Mutating a minibinder against a DDE superfamily endonuclease

A tryptophan on a helix near the target's C-terminus stood out at this site, with the binder's aromatic side chains gathered around it. The target was a DDE superfamily endonuclease from Actinomycetes, possibly just one domain of it, and the binder had 90 residues. All structures and outcomes here were computed, and none was measured at the bench.

Target sequence: MLAVDVSPWLRPDAPTSADRLFCHVHGRTKDQSQLIPGWPYSFVAALEPGRTSWTAVLDAVRLGPTDDATAVTADQLREVVGRLITAGHWRDGDPTILIVMDAGCDVTRLAFVLADLPVEVLGRIRSDRVLRLAKPPRQPGTNGRPPKHGPEFALDRPATWPEPQHTTITNTSRYGQATAASWDRLHPRLTHRTCWLDHPGELPIIEGTLIRLQVDHLPDDRDPKPVWLWTSAINATAADIDRAWQAFLRRFDLDHTFRLFKQTLGWTRPKIRTPQAADRWTWLIITVHT

Starting binder: SLESLLRALERLMKEIEKGEKNLPEKIKKFLKKLSEYFSDDSYYAFFWQFFYQRIMDKKNLFEDFDYEDLKYFLKLLKKKIKKRLEREKR

This is the structural model for those sequences.
């Protein structure tokens, strides 16, 4: 299982440092979120199977002011997965490689871009998103073109939600009771804008499964608001859904690694002037962690 | 052996305190020996391939680091090697 997340090297007091971005620094509530100058790093890590919280950091790339963060992440993942296959860590007949991410990445775009690889993506999506249900079956005797999209599914409007296909309740050791509801074959309504502006021909229908997850509590007194997840898997069973949200919660192991980097290893301690030197230092810290 | 790597690291740290020349090259040589020690472990072999591609072959690997940064890095690395050596001795 791979995890992707961003951790910033904050540089508020280094006005001569090149290529800084404003980084989101989240508090325990959304009112504590700040924008601070720094160097955001996109990390790719392997999460150890089983009960260990150990993470293997496989890549770190700085996000520059002109970068498309989702495109950078796609390039990282393609290189990491390609090297894993070449090294014999994945072979034909093995299960697909699960990749988990937070809302900072466009998970549906990643599903499309990485569709040629033996991967499944699973990511958090923002609660203000509107997805579309699958178009209805063609009705006998109707004329004209059938619609390309079904009804809206607005994550913030429960009146738009059909009956979930699966609902599960699981008692967890770390998070209390977990309740998961799932809806199959949802997709974004794409337009010829932004990253899709130059897409040739018809825009794709990128189908996946939507999951609403509610847990009793989260680590570090975080607010256990409902979390919306989207996965590129379709026709998922209740067991597949339970594996998916449990895999997403393993992403907190990467947050622990980022705290270790900053607090124990002093990742962001040096007053390094150039972004290129910061890249080299980041890899030296990864070397110590390894 | 891990003990010989620790001794080599301790010698390198003493050279830094004395202000020896060619410290970047000596640190690169040590990191190469470290990677060879772990070459049979599939995760470490995979990691070092990325490490070499990303940074080790660059001419200016340690450019813009001062002595305190290099000492700090080597101190962290020494602590890590000692901790692993203790686990292997049990």
């Amino acid at each position: 299982m791979l995890a992707v997340d961003v951790s910033p090297w904050l540089r508020p007091d280094a006005p001569t440092s090149a290529d800084r971005l404003f980084c989101h620094v989240h508090g325990r509530t959304k009112d504590q979120s700040q924008l601070i100058p720094g160097w955001p790093y996109s990390f790719v890590a392997a999460l150890e199977p089983g009960r260990t919280s150990w993470t293997a950091v496989l890549d770190a790339v700085r996000l520059g002011p002109t970068d498309d963060a989702t495109a950078v992440t796609a390039d990282q993942l393609r290189e990491v997965v390609g090297r894993l296959i070449t090294a014999g860590h994945w072979r034909d007949g093995d299960p697909t490689i699960l990749i988990v991410m937070d809302a900072g990445c466009d998970v549906t775009r990643l599903a499309f871009v990485l569709a040629d690889l033996p991967v499944e993506v699973l990511g958090r999506i923002r609660s203000d998103r509107v997805l579309r249900l699958a178009k209805p079956p063609r009705q006998p005797g109707t004329n004209g073109r059938p619609p390309k999209h079904g009804p809206e599914f607005a994550l913030d409007r429960p009146a738009t939600w059909p009956e979930p296909q699966h609902t599960t309740i699981t008692n967890t050791s770390r998070y209390g009771q977990a309740t998961a509801a799932s809806w199959d074959r949802l997709h974004p309504r794409l337009t010829h804008r932004t990253c899709w502006l130059d897409h040739p021909g018809e825009l794709p229908i990128i189908e996946g499964t939507l999951i609403r997850l509610q847990v009793d509590h989260l680590p570090d007194d975080r607010d256990p608001k409902p979390v919306w997840l989207w996965t590129s898997a379709i026709n998922a069973t209740a067991a597949d859904i339970d594996r998916a949200w449990q895999a997403f919660l393993r992403r907190f192991d990467l947050d622990h690694t980022f705290r270790l980097f900053k607090q124990t290893l002093g990742w962001t301690r040096p007053k390094i002037r150039t972004p290129q030197a910061a890249d080299r230092w980041t890899w030296l810290i990864i070397t110590v962690h390894t | 052996s891990l003990e010989s790597l620790l001794r080599a690291l301790e010698r390198l740290m003493k050279e830094i305190e004395k202000g020896e020349k060619n410290l970047p090259e000596k640190i690169k040589k040590f990191l190469k020996k470290l990677s060879e020690y772990f070459s049979d472990d599939s995760y470490y072999a995979f990691f070092w391939q990325f490490f070499y591609q990303r940074i080790m072959d660059k001419k200016n690997l340690f450019e813009d680091f001062d002595y305190e940064d290099l000492k700090y890095f080597l101190k962290l690395l020494k602590k890590k090697i000692k901790k692993r050596l203790e686990r292997e001795k049990r």

That tryptophan was the target's W283, which met F47, F50 and F51 from the binder's helix 3. The following binder loop ran past the target's R280, and helix 4 lay against the target's L265, W281 and V288. Each mutant was made from the best design so far, the incumbent, and compared with it.

Q53D, in helix 3, looked like neither a better nor a worse binder in the prediction. The glutamine had hydrogen bonded to the target's E79 and R83, while the aspartate packed against R83 and formed a salt bridge with it. Gaining a charge pair apparently balanced losing E79, and the starting design stayed.

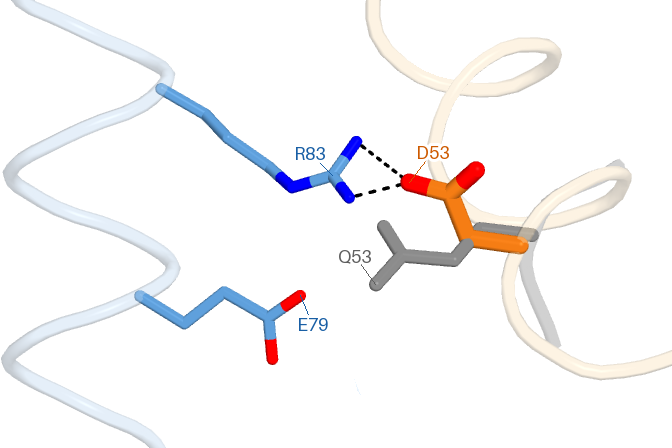
Q53D beside the target's E79 and R83, with the old side chain gray, the new one orange and target residues blue. Dashes in these pictures mark polar contacts in a single prediction; the text counts only contacts that most of the models share.

W48N with L76Y left the predicted hold on the target far looser. W48 in helix 3 had rested on the target's T287, and L76 in helix 4 on L265 and V288. The mutant could not be placed reliably, so its contacts were unknown. Removing a large ring or crowding a leucine's niche could each have been responsible, and both mutations were dropped.

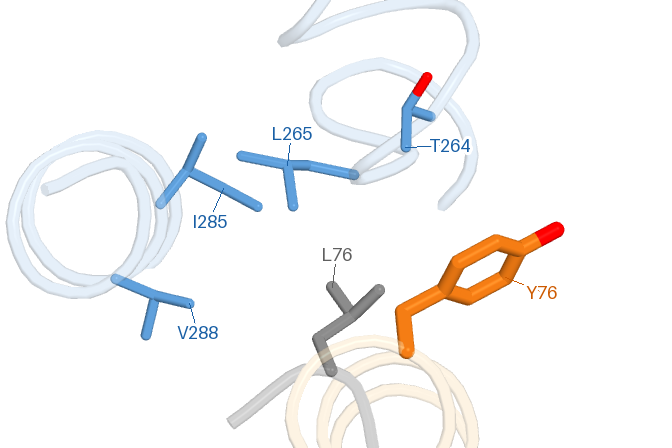
L76Y with the target's T264, L265, I285 and V288.

With Y44N, in helix 3, the modelled interaction gained strength. The tyrosine had packed on the target's T290 and hydrogen bonded to its backbone, whereas the asparagine only grazed it. The binder's L77 picked up the target's V288, so a smaller residue may have let the binder settle differently, though the contacts did not fully explain the gain. This mutant became the incumbent.

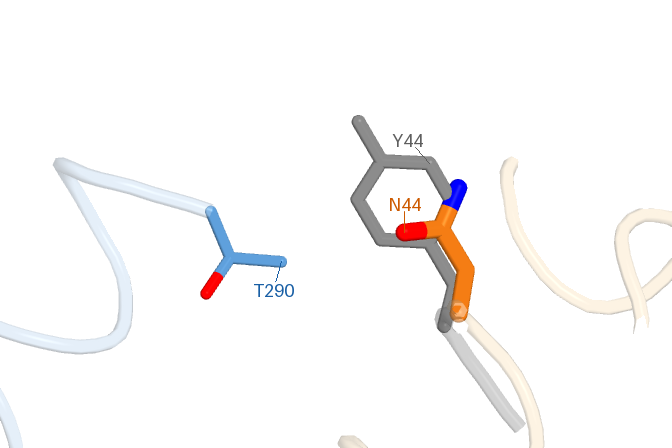
Y44N next to the target's T290.

L61R, in the loop after helix 3, came back with predicted affinity down. The leucine had packed on the target's R280 and bonded to it through the backbone, but the arginine hardly reached it. The binder's I55 and N60 lost R280 too, and new contacts along helix 3 did not compensate. Repulsion between the arginines was a plausible cause, and L61 stayed.

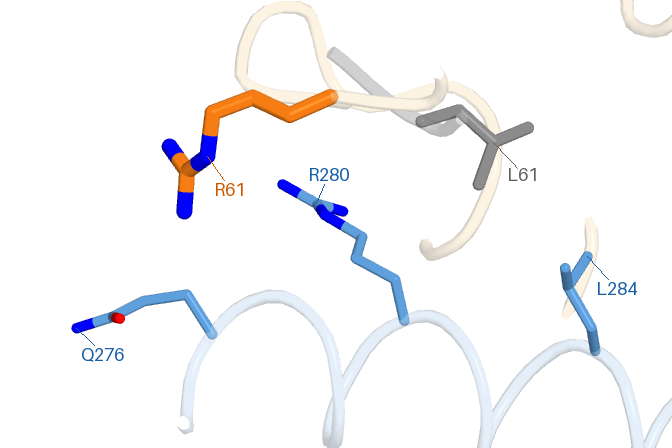
L61R with the target's Q276, R280 and L284.

N44L with I55Q, both in helix 3, weakened the computed affinity. The leucine restored packing on the target's T290, and the glutamine touched R280 and W283 just as the isoleucine had, so the contacts offered little explanation. A polar amide may have made a poorer cover for W283, or renewed bulk at 44 may have undone the earlier gain. Neither was kept.

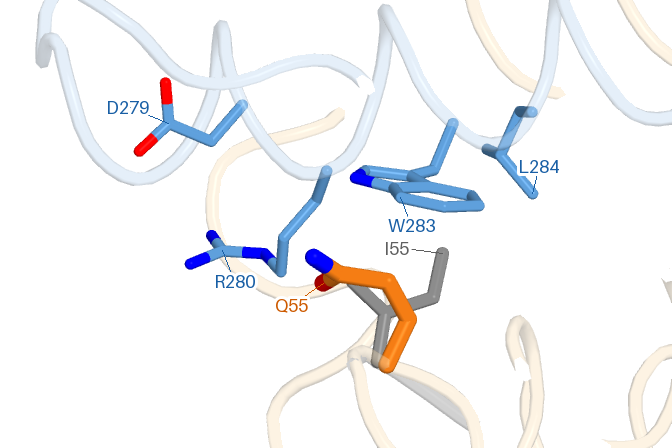
I55Q among the target's D279, R280, W283 and L284.

With L31H, in helix 2, affinity was expected to fall sharply. The leucine had only brushed the target's L284, and the mutant gave no dependable binding arrangement. So faint a contact hardly accounted for the loss. More likely the leucine supported the binder's own hydrophobic packing, which a polar histidine would disturb. The mutation was discarded.

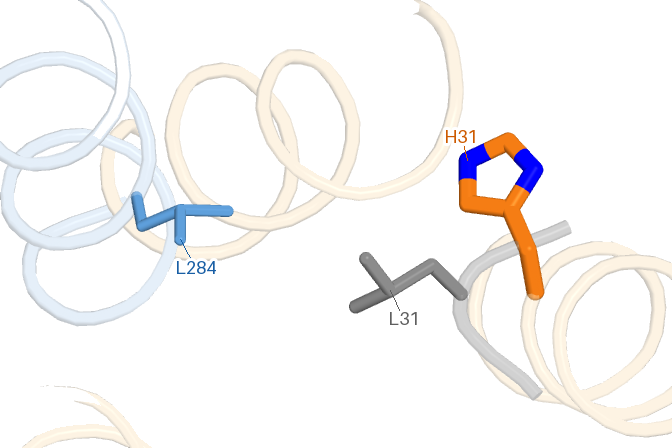
L31H overlaid on the incumbent's pose, near the target's L284.

F46Y with F73V looked like a worse binder in the model. F46 in helix 3 had packed on the target's L58, R83 and L84, and the tyrosine kept only R83. F73 in helix 4 had covered the target's W281, L284 and V288, and the valine kept only W281. Both positions gave up leucine contacts, so either could have mattered, and the incumbent stood.

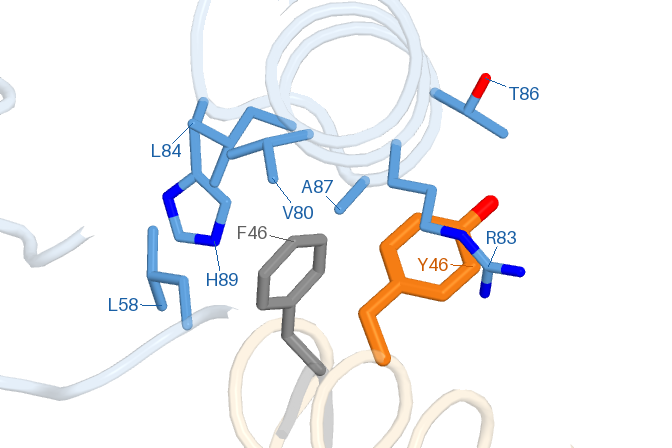
F46Y with the target's L58, V80, R83, L84, T86, A87 and H89.

F38Y with F73W made the predicted hold far tighter. F38, in the loop before helix 3, had no consistent target contact, and the tyrosine just skimmed T290. W73 gave up the target's V288 but kept W281 and L284, adding hydrogen bonds to T287 and the backbone of L284. The binder's Y43 also gained the target's A46 and E48. An indole offers both a broad face and a hydrogen bond donor, which may have suited this spot, but neither mutation was tested alone. Both were carried forward.

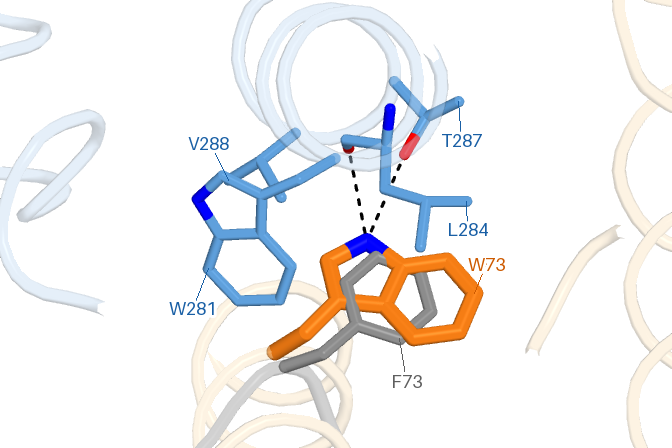
F73W against the target's W281, L284, T287 and V288.

With E63D and F65D, both in the loop after helix 3, the modelled interaction lost a great deal of strength. The backbone hydrogen bond from position 63 to the target's R280 disappeared, as did the salt bridge from the binder's D64. F65 had nestled among the target's I272, A277, R280, W281 and L284, while the aspartate paired with R273 instead. That charge pair seemed a poor trade for a well-packed ring, and the mutant was set aside.

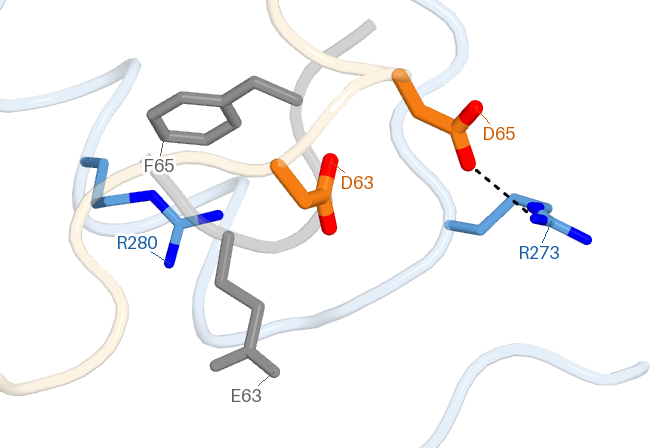
F65D and E63D with the target's R273 and R280, the old binder overlaid on the new pose.

L77I, in helix 4, came back with predicted affinity essentially flat. Both isomers packed on the target's V288, and some contacts elsewhere came and went. The position seemed to accept either branching pattern, and the leucine remained.

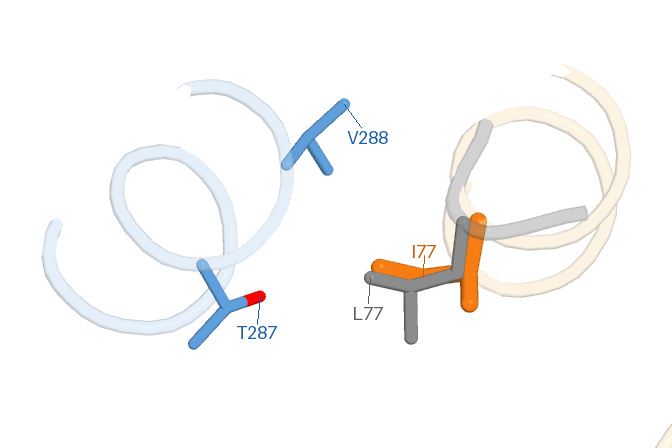
L77I beside the target's T287 and V288.

I55W with R84K improved the computed affinity. The tryptophan met the target's R280 and W283 as the isoleucine had, presumably with more surface. In helix 4, R84 had lacked a lasting contact, but the lysine hydrogen bonded to the backbone of the target's T290, a bond the binder's K80 lost. The binder's Y38 now packed on T290 and hydrogen bonded to it as well. The credit could not be divided, and the double mutant became the incumbent.

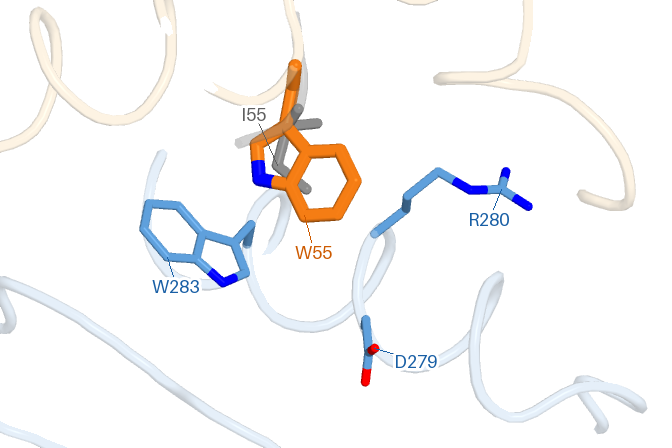
I55W with the target's D279, R280 and W283.

With F51Y, in helix 3, affinity was expected to drop steeply. The phenylalanine had sat against the target's W283, L284 and T287, and no convincing complex emerged for the tyrosine. Since the only difference was a hydroxyl, the spot was probably too snug or too nonpolar to take it. F51 stayed.

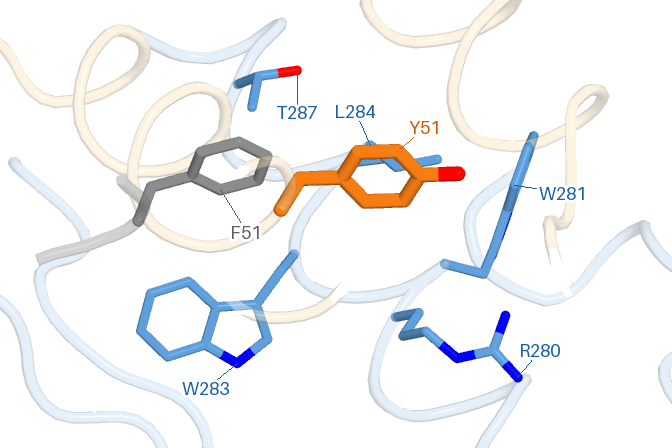
F51Y overlaid on the incumbent's pose, among the target's R280, W281, W283, L284 and T287.

E63D on its own was predicted to bind about as well as the incumbent and was not adopted. The backbone hydrogen bond to the target's R280 survived the shorter side chain. Although the incumbent had changed in between, this pointed to F65D as the main problem in the earlier pair.

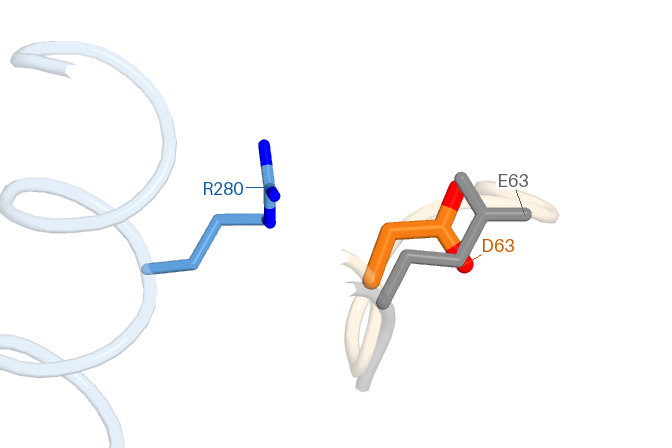
E63D next to the target's R280.

Y43L with F51M, both in helix 3, left the modelled hold far looser. Y43 had spread across the target's A46, E48, A56, L58, L84 and H89, while F51 had lain on W283, L284 and T287. The mutant's placement was too uncertain to read contacts from. Both replacements were hydrophobic, which suggested that ring shape mattered at one position or both. The pair was rejected.

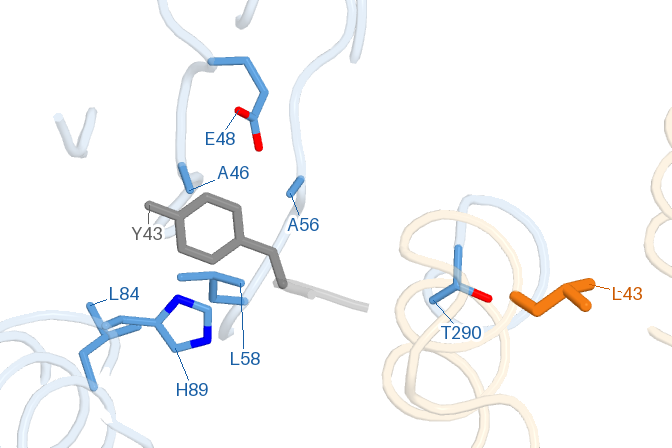
Y43L overlaid on the incumbent's pose, with the target's A46, E48, A56, L58, L84, H89 and T290.

With Y43E and Y72L, the predicted interaction lost strength. The glutamate gave up the tyrosine's packing and put a negative charge close to the target's E48. Y72 in helix 4 had packed on the target's L265 and hydrogen bonded to its backbone, while the leucine found no stable partner. The binder's Y38 also let go of T290. Either mutation could have contributed, and both tyrosines were retained.

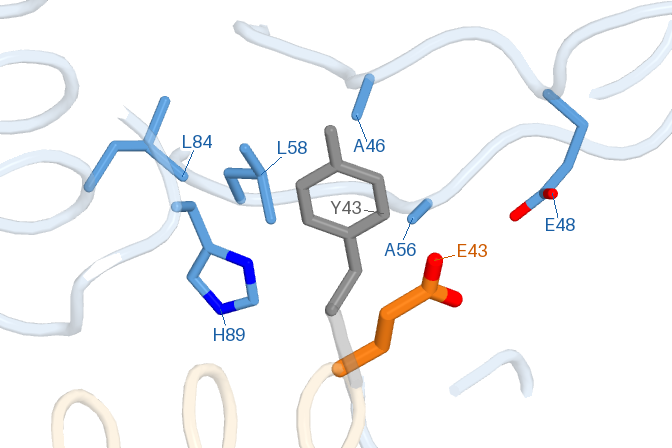
Y43E with the target's A46, E48, A56, L58, L84 and H89.

F51W with F65Q came back with computed affinity far down. Both phenylalanines had packed around the target's L284, and the model found no trustworthy fit without them. The indole may have been too large at 51 and the amide too polar at 65, in line with earlier changes there, but the effects could not be separated. The incumbent stayed.

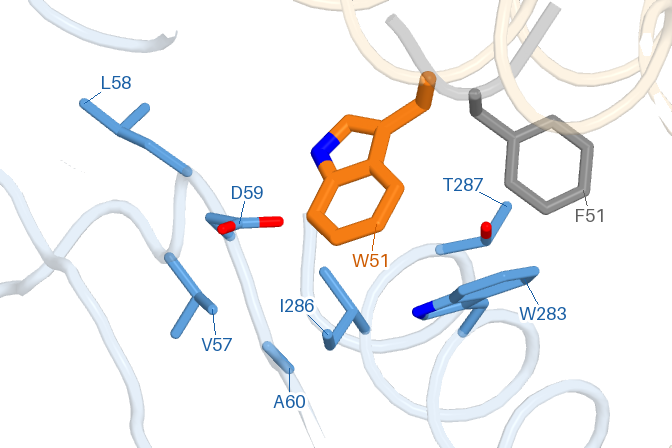
F51W with the target's V57, L58, D59, A60, W283, I286 and T287.

The best design overall carried F38Y, Y44N, I55W, F73W and R84K. It was predicted to bind far better than the start, with a confidently modelled interface.

Final binder: SLESLLRALERLMKEIEKGEKNLPEKIKKFLKKLSEYYSDDSYNAFFWQFFYQRWMDKKNLFEDFDYEDLKYWLKLLKKKIKKKLEREKR

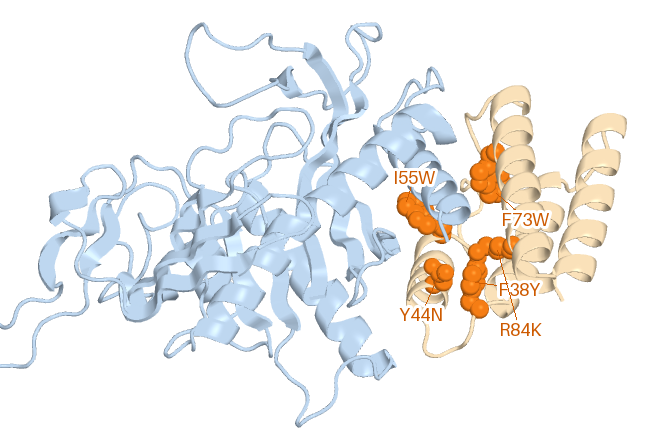
The final complex, with the target pale blue, the binder pale orange and side chains that differ from the start shown as orange spheres.

The predictions favored aromatic cover for the target's helix from R280 to V288. That meant phenylalanine at binder positions 51 and 65 and tryptophan at 55 and 73, although each tryptophan arrived with a second mutation. The binder's F47, W48 and F50 added packing, Y43 and F46 covered the target's L58 and L84, and Y72 and L76 covered L265. Around the target's T290, the best model had the binder's Y38, a compact N44 and K84, while the backbone of the binder's loop held the target's R280.

The predictions tolerated Q or D at binder position 53, E or D at 63, and L or I at 77. They disfavored every mutant that replaced F51 or F65, along with histidine at 31 and arginine at 61 beside the target's R280. Less directly, they argued against an acid near the target's E48 and against trading a well-packed ring for a salt bridge.